The starting design is a 73-residue minibinder aimed at tungsten formylmethanofuran dehydrogenase from Hyphomicrobiales.

Target sequence, possibly a single domain: MMVAWIGSRTVPLPAAIEQAAKLLAKSRCPVFSLDSDIHGCRCLIALAEQVGATYDHVNGRDLVHQVALHTDIGGFFGTATEVQRRADVIVVVGDVPAAHHDLLLSLAATTPDLPRSGKRRWFHIKGRATAALSGELRRRAKVVDAGSSDLPIDAVLGVLRASLAARKASVVLDNIDAFLGAVANAGFPVFVFSHFGDAASLTMLQGMLIDINKKQRATALFLPSDDAAWGMVLASTWMTGFPPRTGFSSGSPVYDPWLCDVDRMIAGKEADLHLWVSERDDVDPPRRSGLPTIVLTRSDRPVAGAAVAIRIGKAGLDHDGVVYSSRIGTLRSAAAKAPSDLPSVYAIVEQLQHALQGEDVASC

Starting binder: GWYWVARFWRRGRYFYIYYNPDDRELYLYDRKDDRFVDEDEYGFYFKFVNDNSFDLYIPGNRFFYMHFYFERH

A model of the two together, with the target as the first chain:
Amino acid sequence: MMVAWIGSRTVPLPAAIEQAAKLLAKSRCPVFSLDSDIHGCRCLIALAEQVGATYDHVNGRDLVHQVALHTDIGGFFGTATEVQRRADVIVVVGDVPAAHHDLLLSLAATTPDLPRSGKRRWFHIKGRATAALSGELRRRAKVVDAGSSDLPIDAVLGVLRASLAARKASVVLDNIDAFLGAVANAGFPVFVFSHFGDAASLTMLQGMLIDINKKQRATALFLPSDDAAWGMVLASTWMTGFPPRTGFSSGSPVYDPWLCDVDRMIAGKEADLHLWVSERDDVDPPRRSGLPTIVLTRSDRPVAGAAVAIRIGKAGLDHDGVVYSSRIGTLRSAAAKAPSDLPSVYAIVEQLQHALQGEDVASC
Amino acid sequence: GWYWVARFWRRGRYFYIYYNPDDRELYLYDRKDDRFVDEDEYGFYFKFVNDNSFDLYIPGNRFFYMHFYFERH
Repeated sequence: MMVAWIGSRTVPLPAAIEQAAKLLAKSRCPVFSLDSDIHGCRCLIALAEQVGATYDHVNGRDLVHQVALHTDIGGFFGTATEVQRRADVIVVVGDVPAAHHDLLLSLAATTPDLPRSGKRRWFHIKGRATAALSGELRRRAKVVDAGSSDLPIDAVLGVLRASLAARKASVVLDNIDAFLGAVANAGFPVFVFSHFGDAASLTMLQGMLIDINKKQRATALFLPSDDAAWGMVLASTWMTGFPPRTGFSSGSPVYDPWLCDVDRMIAGKEADLHLWVSERDDVDPPRRSGLPTIVLTRSDRPVAGAAVAIRIGKAGLDHDGVVYSSRIGTLRSAAAKAPSDLPSVYAIVEQLQHALQGEDVASC
Repeated sequence: GWYWVARFWRRGRYFYIYYNPDDRELYLYDRKDDRFVDEDEYGFYFKFVNDNSFDLYIPGNRFFYMHFYFERH
């Protein structure tokens, strides 16, 4: 099985590791774009610390908003299992990625154990750009749309928040009275959301949860846009106390979502080496001129423009791993579904760390 | 045997969180001073949520309340 390349030349894996380690050892401003399971992320962050790198997720821009939301709302989070057992009112807020529709369908197929309700009541808070939930979910759950086709979702959330606080709403929203009544009488209302592209929506959702919790127990179910990306947030927090966009150039971890934005550092020509890692089959490695790039990739072909490329396995497919699952709200073991000889990210990073020790000795 | 499940940077050093499977408890290790510390010393504490997760409160951490997961071995 073809595993490794230096430029366009197929090489044995040890040769690719040696070359990658040389590049890492010589770099003065290495930057990492990462997408791996929990084990891979933890070891990649350890490697970043070893070489003084700055690390980010491959989709770091979207993740920054989700981290801010999680930080602001964190005391209200529940798990999908808790929601399944208890929620008598489920409020979907804005867009939810298609990947989570099966979870929502499973919630629609169950009833809570709270005595005040036989079936869950479902609402979808929508603004003018909000995509509809699937037809199957809408039919099974009898979803009631609350909001407006004309207002942006942050304005809709602001009106709903004011209305929940018993203030007179100056704007008419679809089904607002049904929504207010359901939430006011709920034993366990749950707000299900993914992410927002704006700070105003975040502020209004946070404020709604704070206000409701003065009188009731309201819970938030966070469905990240990408479970693997959220797994990296958790791994980063567990390794450094900070989310991704943390740099080690000073010798200790420094979190800065602006200064440690890896894409900005590359575009601003601050970086002299890029390590790019993805376990996803549907993501192409970057193609860059003038920036040496090490690529850990699913592709079985050399990567145009990469200094070194290594083919990796996927956790839960080629090898065992640990992944975050928003379906259960925690980590799970992911057994290999189709074991192969492809190396894990963890295995590659171990070899890089070993080779870097050899580079240090040789430099003496 | 003992194994660490997380670490965080605080007060100019890494603290490590170790799990001891024999007594099923968490222990805090100060990397700078190479010693285990009482949770009261820095005003933080652990609370198991279930067999595979715990909450950690760290005063002054801008990530106010961190939820940690680990797989018991």

All structures and outcomes here come from calculation, and no affinity has been measured.

The binder's first strand runs along target residues 238–240, with R7 and W9 making backbone hydrogen bonds to target W238 and T240. Binder R7 also forms a salt bridge with target E49, to which Y14 of the second strand hydrogen-bonds. The seventh strand and the following loop add mostly aromatic contacts around target W238 and F242. Mutations always refer to the binder, and each variant is built from and compared with the working design, the best so far.

## Positions 6 and 7

What happens when A6P and R7A enter the first strand?

Predicted affinity falls sharply, and the variant has no reliable pose. A6 lay against target W238, while R7 engaged target E49, W238 and M239. Alanine cannot form a salt bridge, and proline lacks the backbone NH used in strand pairing, so either could be responsible.

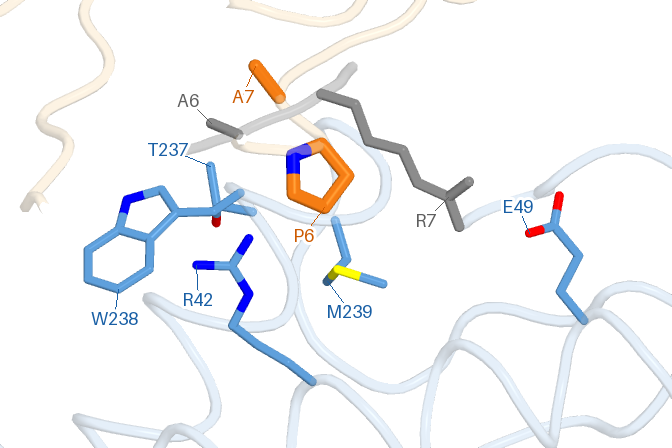
R7A and A6P laid onto the earlier pose, with old side chains gray, new ones orange, and target R42, E49, W238 and M239 among those in blue. The close-ups each come from a single predicted structure, whose polar contacts are dashed; some don't hold up in repeat predictions, and the text doesn't count them.

## Positions 63 and 71

How do F63Y and E71F fare together?

The pair is favored by the calculation and enters the working design. In the loop, E71 only grazed target V322 and S333, whereas F71 rests against V322, a sensible hydrophobic match. On the seventh strand, Y63 loses the contacts F63 had with target F242, P243 and Y255. This variant alone cannot divide the credit.

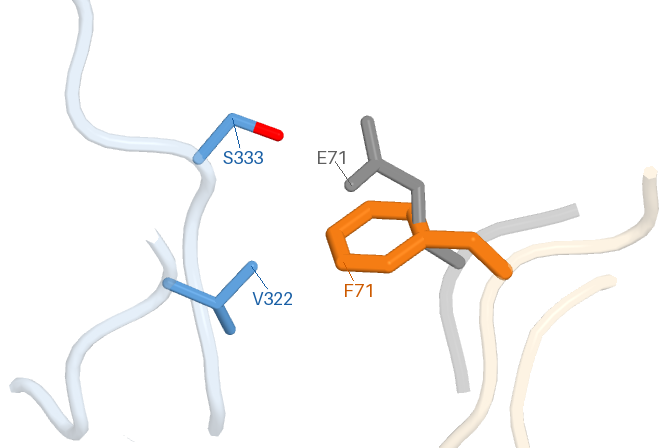
E71F beside target V322 and S333.

## Positions 7, 65 and 68

What follows from R7H, Y65W and F68L?

The result is a far poorer predicted binder, with no dependable placement. Histidine is shorter than arginine and usually neutral, which may cost the salt bridge to target E49. The other mutations enlarge a residue that skimmed target T71 and remove a ring from target W238, so the cause stays open.

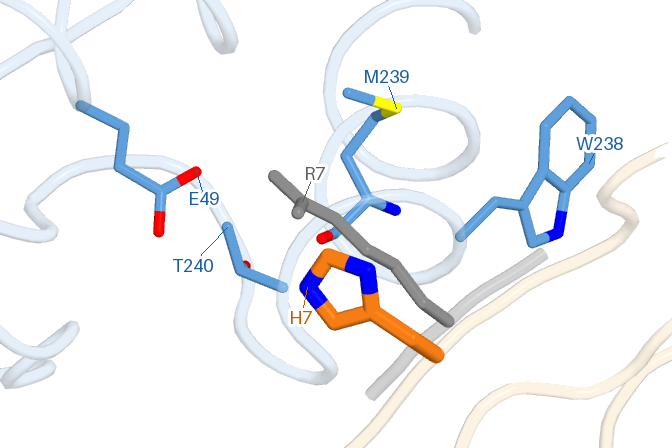
R7H laid onto the earlier pose near target E49 and W238–T240.

## Positions 8 and 64

How does the design respond to the strand mutations F8I and F64V?

It is inferior by the score, and its pose becomes uncertain. F8 only brushed target T240 and G241, and F64 had no lasting contact, so the interface offers little explanation. The rings might support the binder's own fold.

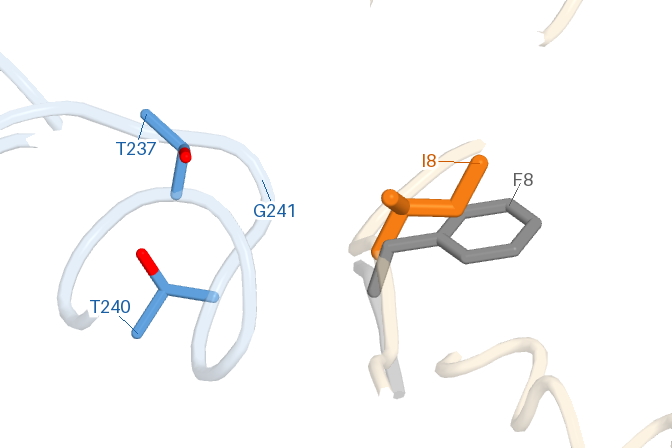
F8I near target T237, T240 and G241.

## Positions 11, 63 and 67

What comes of combining R11D, Y63F and H67N?

Predicted affinity rises, and all three are carried forward. H67 made a backbone hydrogen bond to target W238; N67 instead hydrogen-bonds to target T330 and touches L331. The restored F63 grazes target H70, and loop position 11 stays off the interface.

The binder also shifts. R62 reaches target G241 and F242, and F64 meets T237, while F68 and Y69 leave W238. In this pose, binder F71 nestles among target I38, H39, R42 and W238. No single mutation can claim the gain.

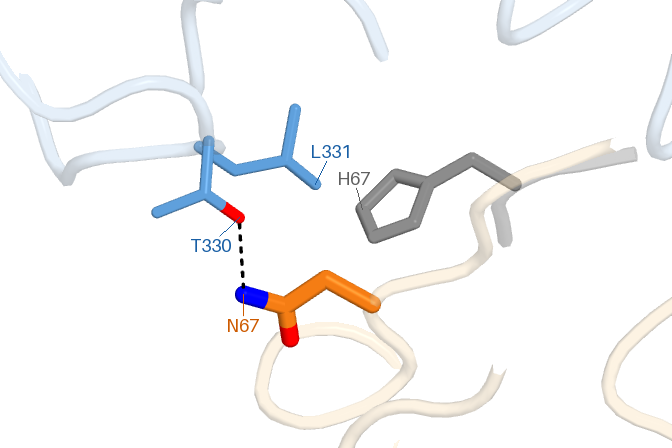
H67N near target T330 and L331, with the old binder laid onto the new pose.

## Position 71

What if F71E restores the original loop residue?

The reversal is disfavored by the calculation. Glutamate gives up the site formed by target I38, H39, R42 and W238 and merely skims S333. The pose moves, and binder R62 and F64 lose their new contacts. This isolates a benefit of F71, probably from burying its ring.

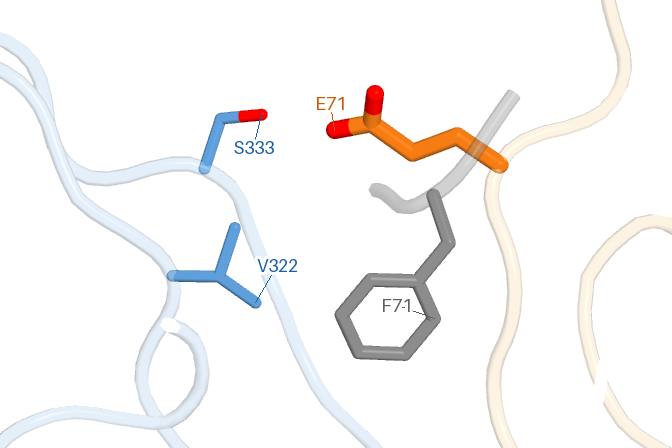
F71E near target V322 and S333, with the old binder laid onto the new pose.

## Position 71 again

What does F71M do?

It gives a poorer predicted binder. M71 lies against target V322, away from the phenylalanine's site. In the shifted pose, binder R62 gains a salt bridge with target D72, but Y65 loses its backbone bond to W238. Hydrophobicity alone seems insufficient at position 71.

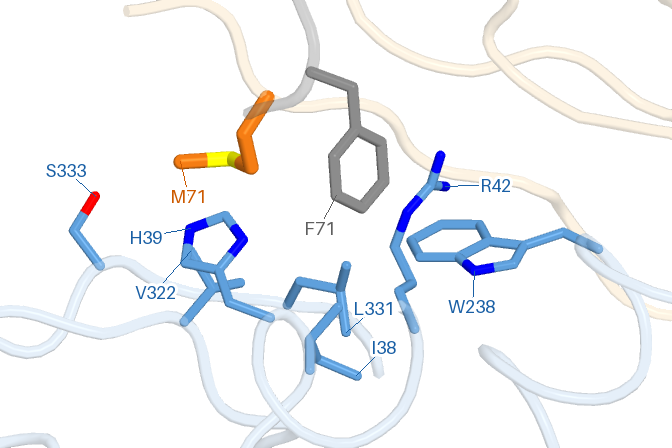
F71M among target I38, H39, R42, W238 and V322.

## Position 63

How does F63Y fare by itself?

Predicted affinity falls. The light touch on target H70 disappears, as does the packing of binder Y65 with target T330 and of F70 with S333. Why a hydroxyl has this effect is unclear, but it suggests that the earlier pairing with E71F advanced despite the tyrosine.

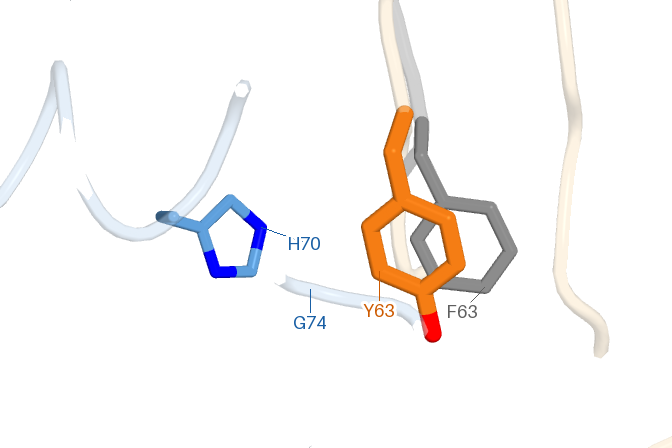
F63Y near target H70 and G74.

## Positions 5 and 71

Where do V5E and F71L lead?

This variant is inferior by the score. In the first strand, V5 only grazed target R42; E5 bonds to it through the backbone, with no salt bridge. L71, like methionine, settles on target V322, and as the binder shifts, W9 and R62 leave target F242. The pattern fits a preference for a ring at 71, although V5E may contribute.

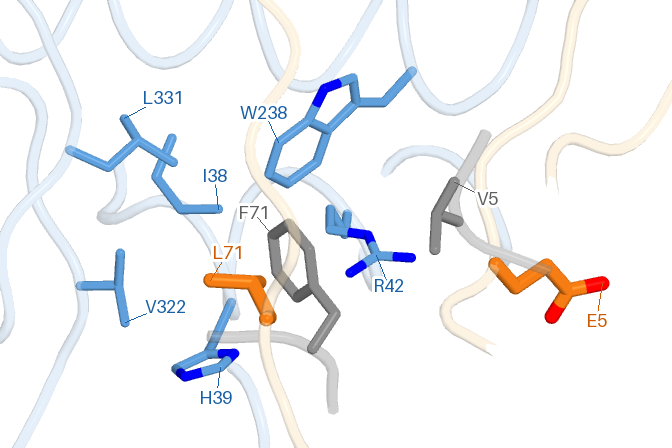
F71L and V5E with target I38, H39, R42, W238 and V322.

## Positions 8 and 9

What is the effect of F8L with W9V?

The calculation strongly disfavors them and finds no convincing pose. F8 was peripheral, but W9 paired with the backbone of target T240 and covered F242, S252 and P253. Valine is probably too small to span that surface, though F8L is not cleared.

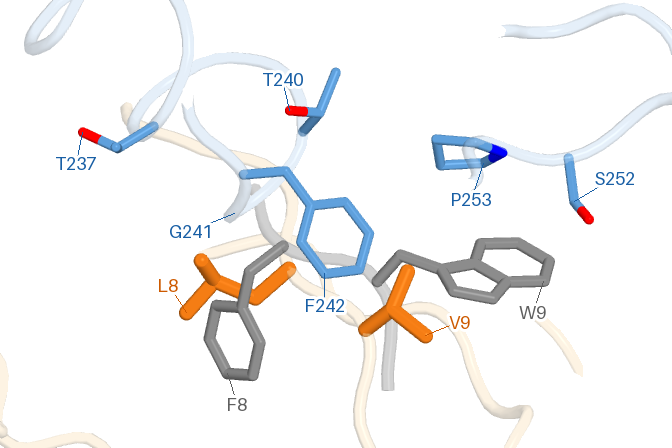
W9V and F8L laid onto the earlier pose near target T240, F242, S252 and P253.

## Positions 8 and 64 again

What happens with the charged residues of F8R and F64D?

Predicted affinity drops steeply, and no pose can be trusted. F64 now lies against target T237 and G241, where aspartate would likely be costly to bury. Losing the ring at position 8 may matter too.

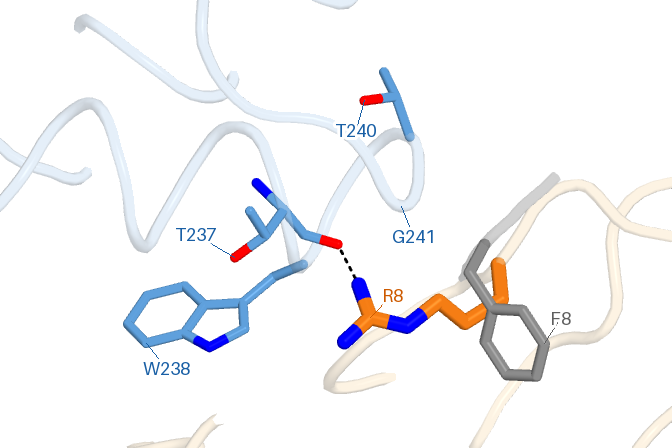
F8R near target T237, W238, T240 and G241.

## Positions 8 and 9 again

How do F8S and W9Y compare with the working design?

They are far inferior by the score. S8 skims the target much as F8 did. Y9 keeps the backbone bond to target T240, stays against S252 and P253, and adds a hydrogen bond to S252, but it loses F242. The pose shifts, and binder R62 and Y65 lose hydrogen bonds. A smaller ring at 9 or weaker internal packing at 8 could be responsible.

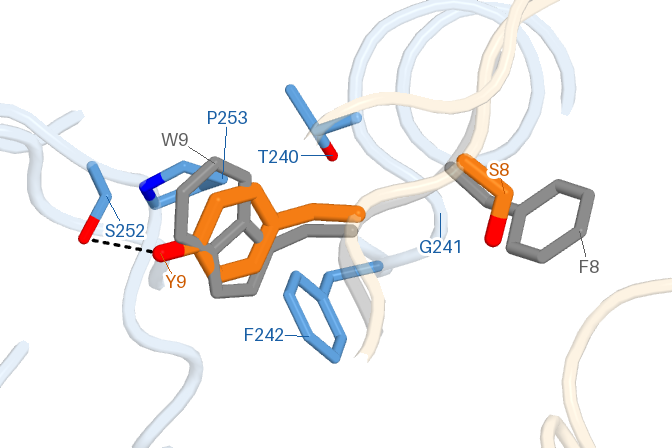
W9Y and F8S beside target T240, F242, S252 and P253.

## Position 59

What does the loop mutation P59I do?

It makes a far better predicted binder and joins the working design. Neither side chain touches the target steadily. Elsewhere, binder R7 gains a backbone bond with target T240 and F64 meets H70, while R62 leaves G241 and F242 and Y65 stops packing with T330. Removing proline may free the loop and let the strands seat better, but that is an inference.

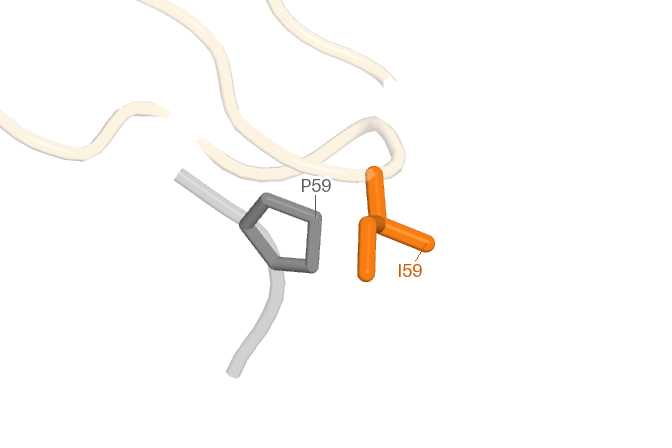
P59I, with the old binder laid onto the new pose and no target residue close enough to draw.

## Position 9

How does W9L fare alone?

Predicted affinity falls sharply, leaving no reliable pose. This isolates the tryptophan: leucine is also hydrophobic, but apparently cannot replace a broad, flat ring over target F242, S252 and P253.

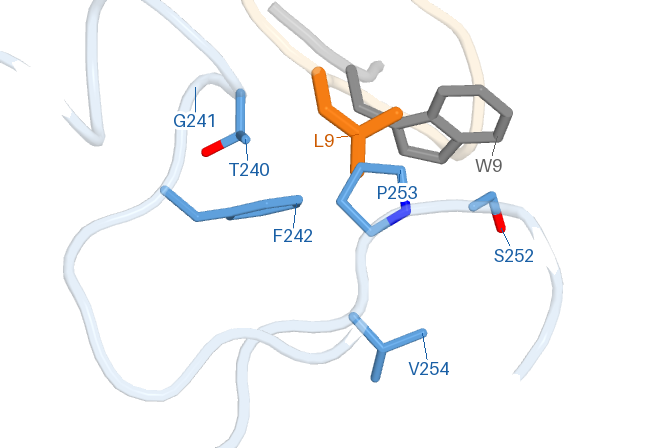
W9L laid onto the earlier pose near target T240, F242, S252 and P253.

## Positions 7 and 62

What results from R7K and R62I?

The pair is heavily disfavored by the calculation. K7 keeps the salt bridge to target E49 and the strand pairing, but loses arginine's hydrogen bond to the M239 backbone. I62 loses the bond to the backbone of target L69, and binder F64 leaves H70. Arginine's ability to donate hydrogen bonds in several directions may matter at either position.

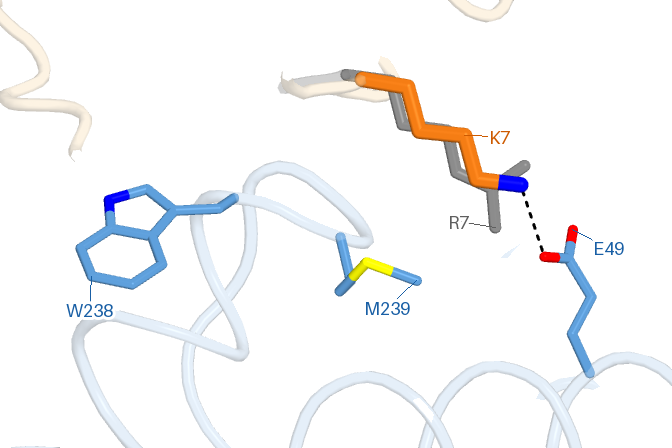
R7K beside target E49, W238 and M239.

## Positions 14 and 65

What do Y14R and Y65W produce?

They yield a much poorer predicted binder with an uncertain pose. Y14 hydrogen-bonded to target E49 and lay against E49 and P253; arginine could complement the charge but lacks the ring. Y65 bonded to target W238 through the backbone and also to T330, a fit that bulkier tryptophan might disturb. Neither effect is isolated.

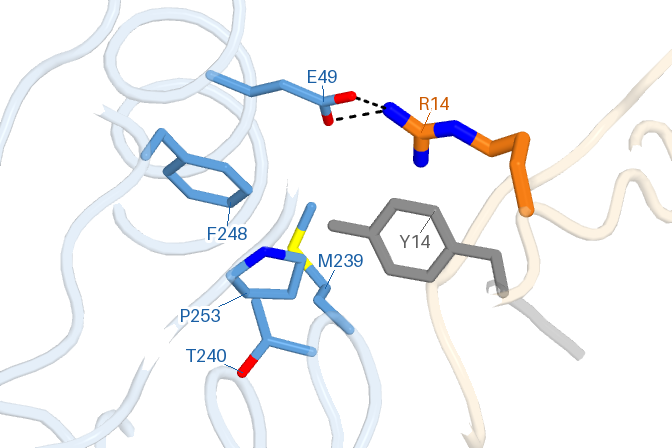
Y14R near target E49, M239, F248 and P253.

## What the target wants

The best design carries R11D, P59I, H67N and E71F. It is far superior to the start by the score, and its predicted interface is confident.

Final binder: GWYWVARFWRDGRYFYIYYNPDDRELYLYDRKDDRFVDEDEYGFYFKFVNDNSFDLYIIGNRFFYMNFYFFRH

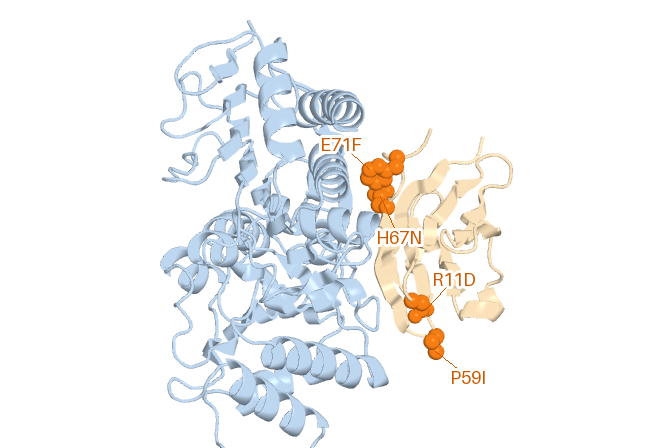
The final complex, with the target pale blue, the binder pale orange and the side chains that differ from the start as orange spheres.

The predictions favor backbone pairing with target W238 and T240, supplied by binder R7, W9 and Y65. Single mutations support tryptophan at 9 over target F242, S252 and P253, phenylalanine at 71 among target I38, H39, R42 and W238, phenylalanine over tyrosine at 63, and isoleucine over proline at 59.

With less certainty, since they changed only in combination, the predictions favor R7 and Y14 facing target E49, R62 donating a hydrogen bond to target L69, F64 against target H70, T237 and W238, and Y65 and N67 bonding to target T330. They argue against shrinking W9 or giving up the ring at 71, and suggest caution with proline in the first strand, charge at 64 and any replacement of F8.